Client: The target is a lipoprotein from Enterobacterales, possibly just one domain of it: MFFVLSLFLLSACSLQAEFTPEGENLNDATVGVPYYNQINIFGGIVLSYDIYGKQVIAGDIHPDNLGLHLQYCGDDEFNNCIQIRGIPTKAGIAKVRIHGGLGGGMLSKSGEFDKTYTVTIKDSEGSS

The starting nanobody, numbered sequentially along its chain, is: QVQLQESGGGLVQAGGSLRLSCAASGSIGSIYEMGWYRQAPGKEREQVAGILRGGRTMYADSVKGRFTISRDNDTVYLQMNSLKPEDTAVYYCAARLISRSSYDLTPGYWGQGTQVTVSS

Consultant: All structures and outcomes here are computed predictions, with no binding measurements behind them.

Client: How does the first trial, Y32L+R53K+R96Q, fare?

Consultant: It ranks far worse, with no reliable placement on the target. In the starting binder, Tyr32 hydrogen-bonds to the backbone of target Ser48, Arg96 to that of target Gly105 and Ser108, and Arg53 rests against target Tyr49. Leucine cannot make side-chain hydrogen bonds and glutamine has less reach than arginine, so either may contribute.

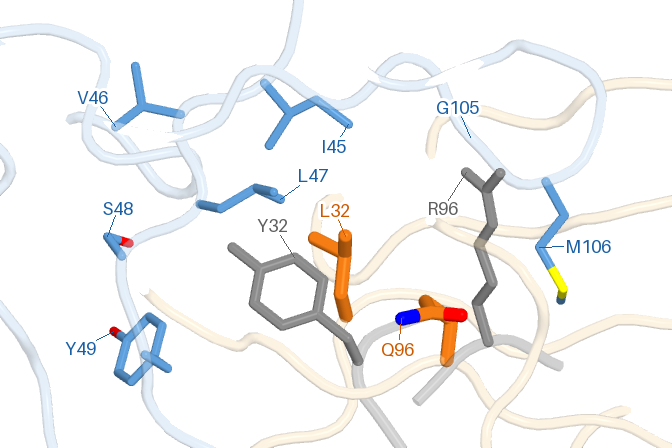
R96Q and Y32L near target Ser48, Tyr49, Gly105 and Met106, with old side chains gray, new ones orange and target residues blue. These views use one predicted model apiece and draw its polar contacts as dashes; only those that persist from model to model count as bonds in the text.

Client: What about L52Y+R96K?

Consultant: That ranks better and becomes the baseline. In CDR2, Tyr52 keeps leucine's contact with target Ile45 and adds a hydrogen bond to the target's Gly105 backbone, while Lys96 preserves arginine's bonds. Binder Tyr32 and Arg53 also gain bonds to target backbone. The added hydroxyl plausibly helps, though neither swap is tested alone.

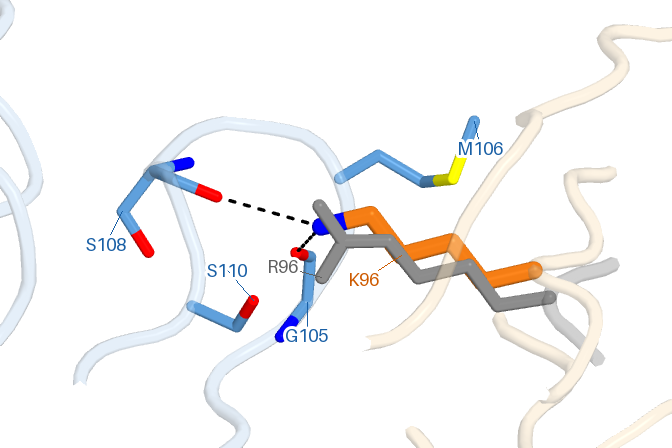
R96K beside target Gly105, Met106 and Ser108.

Client: And G55E+G108P?

Consultant: It ranks better, so both swaps carry forward. Gly108 in CDR3 only grazes target Met106, whereas proline sits against it, perhaps also stiffening the loop. Glu55 finds no lasting partner, but nearby binder Tyr52 and Arg56 gain contact with target Phe78.

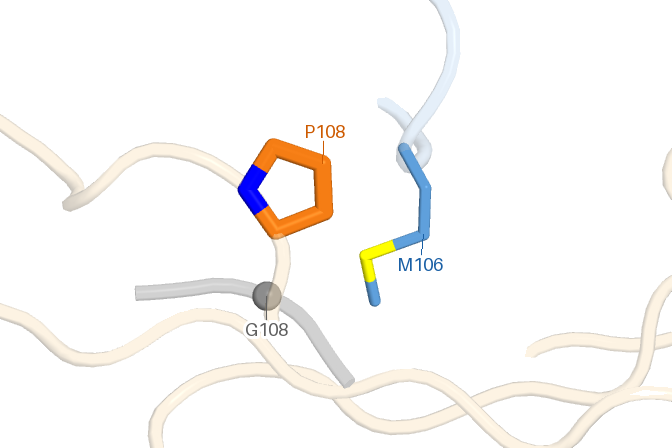
G108P beside target Met106.

Client: What happens with G29D+R56Y+Y103F?

Consultant: The design ranks far worse, and the binder shifts. Arg56 hydrogen-bonds to target Ser48 and the Phe78 backbone; tyrosine merely leans on Phe78. Binder Phe103 loses tyrosine's contact with target Gly100, and Asp29 has no stable partner. Lost polar contacts are one possible cause.

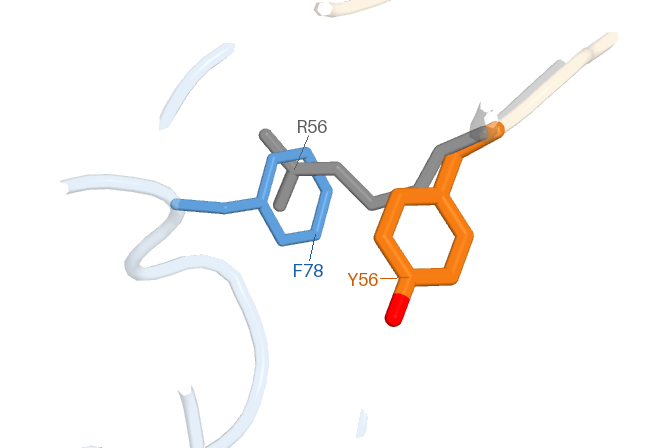
R56Y near target Phe78, with the old binder laid onto the new pose.

Client: How about G29D+L105I?

Consultant: Far worse than the baseline, with no dependable pose. Binder Leu105 lies against target Leu47 and Ser110, where isoleucine's branch near the backbone may fit poorly. Alternatively, CDR1 may need the flexibility of Gly29.

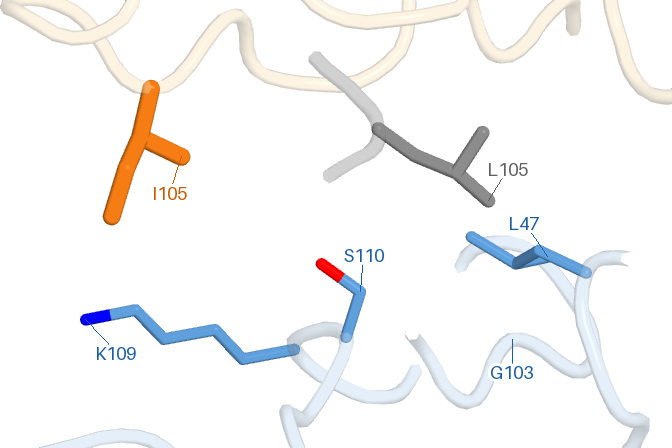
L105I near target Leu47 and Ser110, overlaid on the baseline pose.

Client: Where does R56Y+Y103L+D104P land?

Consultant: It ranks far worse, and the model cannot settle on a complex. Besides removing Arg56 again, it replaces the binder's Tyr103 ring at target Gly100 and the Asp104 side chain that bonds to target Ser110. Proline could also distort CDR3.

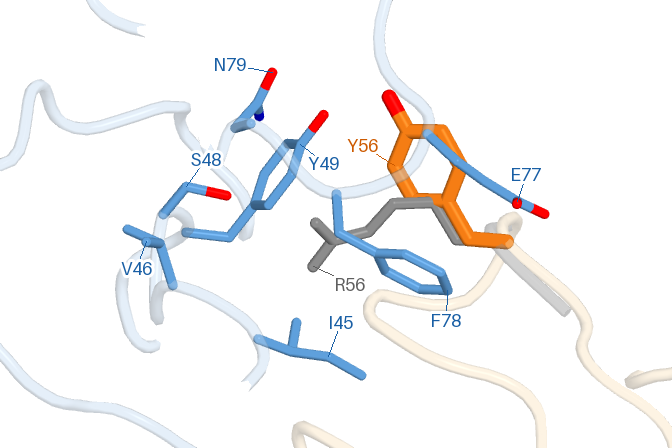
R56Y near target Ser48, Tyr49 and Phe78, overlaid on the baseline pose.

Client: And the conservative pair Y52F+R53K?

Consultant: That ranks worse. Phe52 still meets target Ile45 but loses Phe78 and, lacking a hydroxyl, the Gly105 bond. Lys53 stays against target Tyr49 but gives up the backbone bonds to target Asp50 and Ile51, which arginine's broader guanidinium group can supply. Both losses suggest that hydrogen bonding matters here.

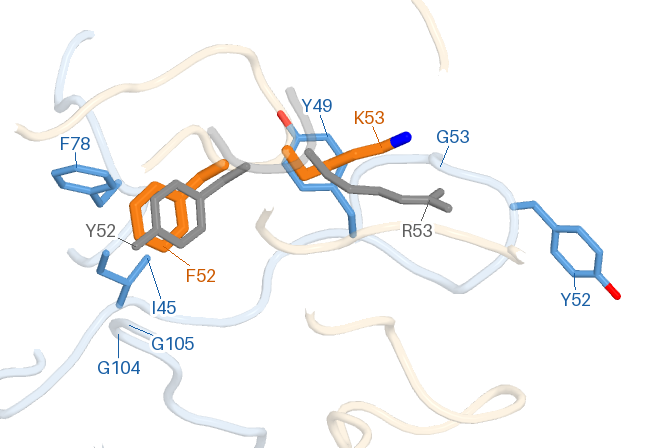
R53K and Y52F among target Ile45, Tyr49, Phe78 and Gly105.

Client: What does R53I+D104E+P108D do?

Consultant: It ranks far worse, leaving the placement uncertain. Isoleucine cannot reproduce the binder's Arg53 bonds, Glu104 lengthens the side chain that meets target Ser110, and Asp108 replaces proline with a charge beside greasy target Met106. Any of these could be responsible.

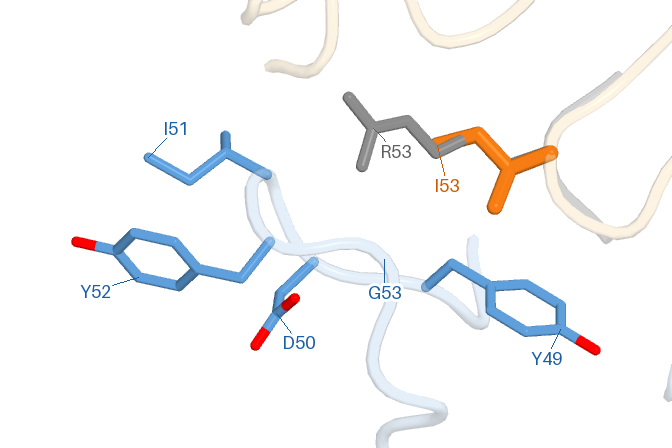
R53I near target Tyr49, Asp50 and Ile51, overlaid on the baseline pose.

Client: What about A95G+R100S?

Consultant: This ranks far worse, without a convincing pose. Binder Ala95 and Arg100 only brush target Met106 and Ile51, respectively, so the contacts do not explain the drop. Glycine might loosen CDR3.

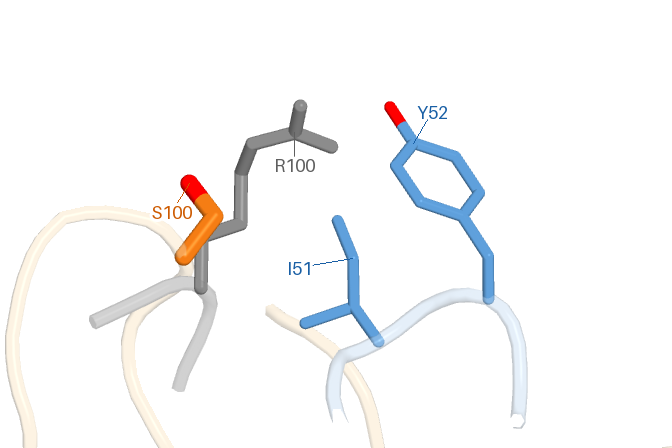
R100S near target Ile51 and Tyr52.

Client: And A95M+L105N?

Consultant: The ranking is far worse, and no clear docking emerges. Asparagine replaces the binder's Leu105 with a polar group beside hydrophobic target Leu47, probably a poor match. Methionine may also crowd the base of CDR3.

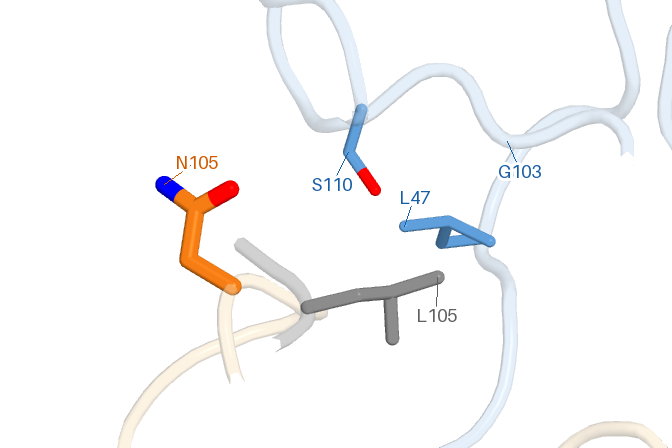
L105N near target Leu47 and Ser110.

Client: How does Y52A+S99D+R100S compare?

Consultant: It ranks far worse. Ala52 loses tyrosine's contacts with target Ile45, Phe78 and Gly105, and binder Glu33 lets go of Gly105 too. Ser100 does reach target Ile51, while binder position 99 remains unengaged. The missing ring looks the likeliest cause.

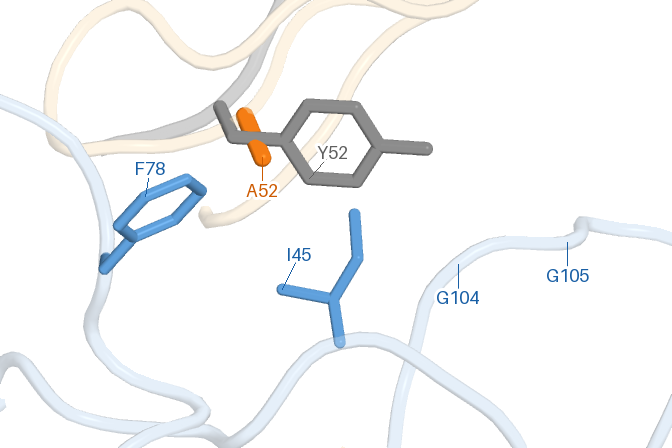
Y52A near target Ile45, Phe78 and Gly105.

Client: What comes of I98A+L105R?

Consultant: A design that ranks far worse. Binder Ile98 and Leu105 both cover target Leu47, and Ile98 also meets target Ile51. Alanine just skims Ile51, and arginine makes no lasting contact, suggesting this patch favors substantial nonpolar side chains.

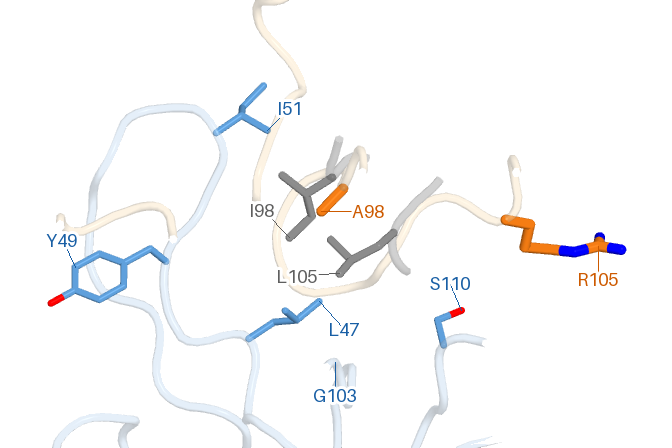
I98A and L105R near target Leu47, Ile51 and Ser110.

Client: And G35D+R56K+D104S?

Consultant: This ranks better and is the new baseline. Asp35 in CDR1 makes fuller contact with target Met106 than glycine does. Lys56 trades arginine's bonds for one to the backbone of target Glu77, whose acidic side chain may suit its charge, and stays against target Phe78. Ser104 gives up the bond to target Ser110, so that bond appears dispensable. No single swap can take the credit.

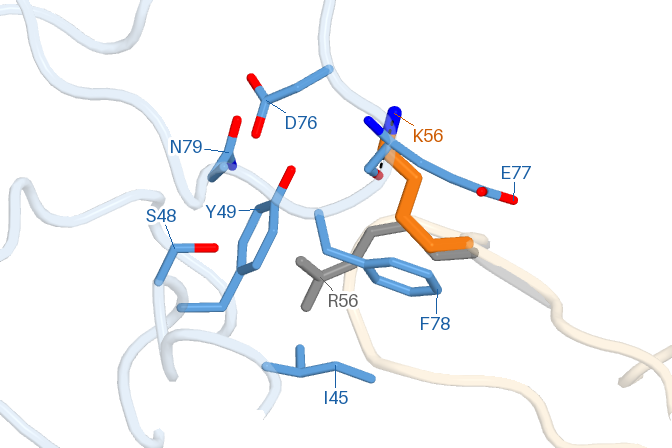
R56K near target Ser48, Glu77 and Phe78.

Client: What about S30M+R100G?

Consultant: It ranks far worse, with the pose unresolved. In this baseline, binder Arg100 lies against target Ile51, which binder Ser30 touches lightly. Glycine removes the first side chain, and methionine may crowd the same spot.

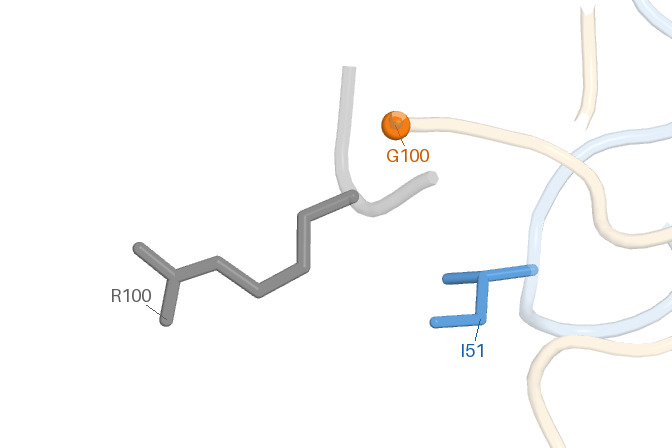
R100G near target Ile51, overlaid on the baseline pose.

Client: And T57A+Y103Q?

Consultant: That ranks far worse and yields no trustworthy complex. Binder Thr57 only grazes target Glu77 and Phe78, while Tyr103 covers target Gly100. Glycine leaves backbone exposed for a flat ring, which glutamine lacks. Phenylalanine also loses that contact earlier, so the hydroxyl may matter too.

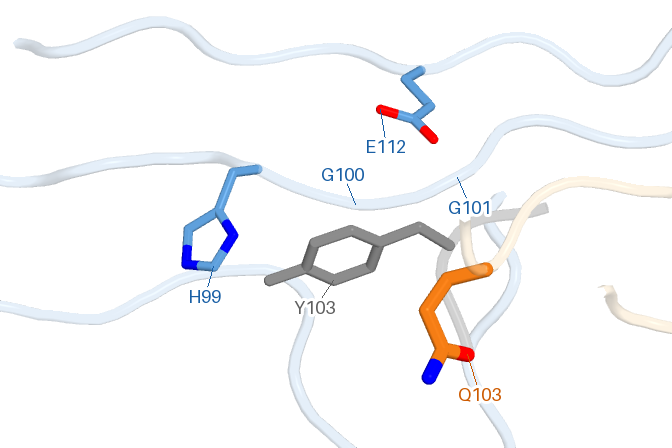
Y103Q near target Gly100 and Gly101, overlaid on the baseline pose.

Client: Which design is best overall?

Consultant: The one carrying G35D+L52Y+G55E+R56K+R96K+D104S+G108P. It ranks far better than the start, though its predicted interface is only moderately confident: QVQLQESGGGLVQAGGSLRLSCAASGSIGSIYEMDWYRQAPGKEREQVAGIYRGEKTMYADSVKGRFTISRDNDTVYLQMNSLKPEDTAVYYCAAKLISRSSYSLTPPYWGQGTQVTVSS

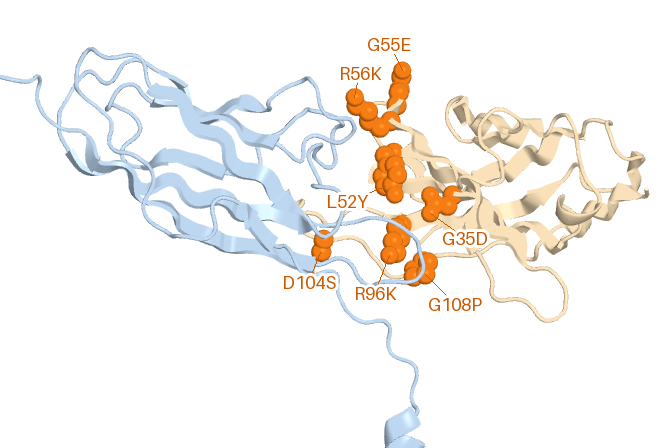
The final complex, with the target pale blue, the binder pale orange and side chains that differ from the start as orange spheres.

Client: So what does this target want from a binder?

Consultant: The predictions favor enclosing target Met106 with binder Tyr37, Ala94, Pro108 and Trp110, joined by Asp35, while binder Glu33, Tyr37 and Lys96 hydrogen-bond to that loop's backbone. Along the target's Ile45 to Ile51 stretch, they favor backbone bonds from binder Tyr32 and Arg53, with nonpolar cover from Ile98 and Leu105.

Elsewhere on the binder, they favor tyrosine at 52 against target Ile45 and Phe78, although its Gly105 bond is absent from the final model. They also favor a positive charge at 56, Arg100 beside target Ile51, and Tyr103 over target Gly100.

They disfavor designs that shrink these side chains, remove those hydroxyls or put polar groups at binder position 105. Since the swaps all come in combinations, each single-position preference remains an inference.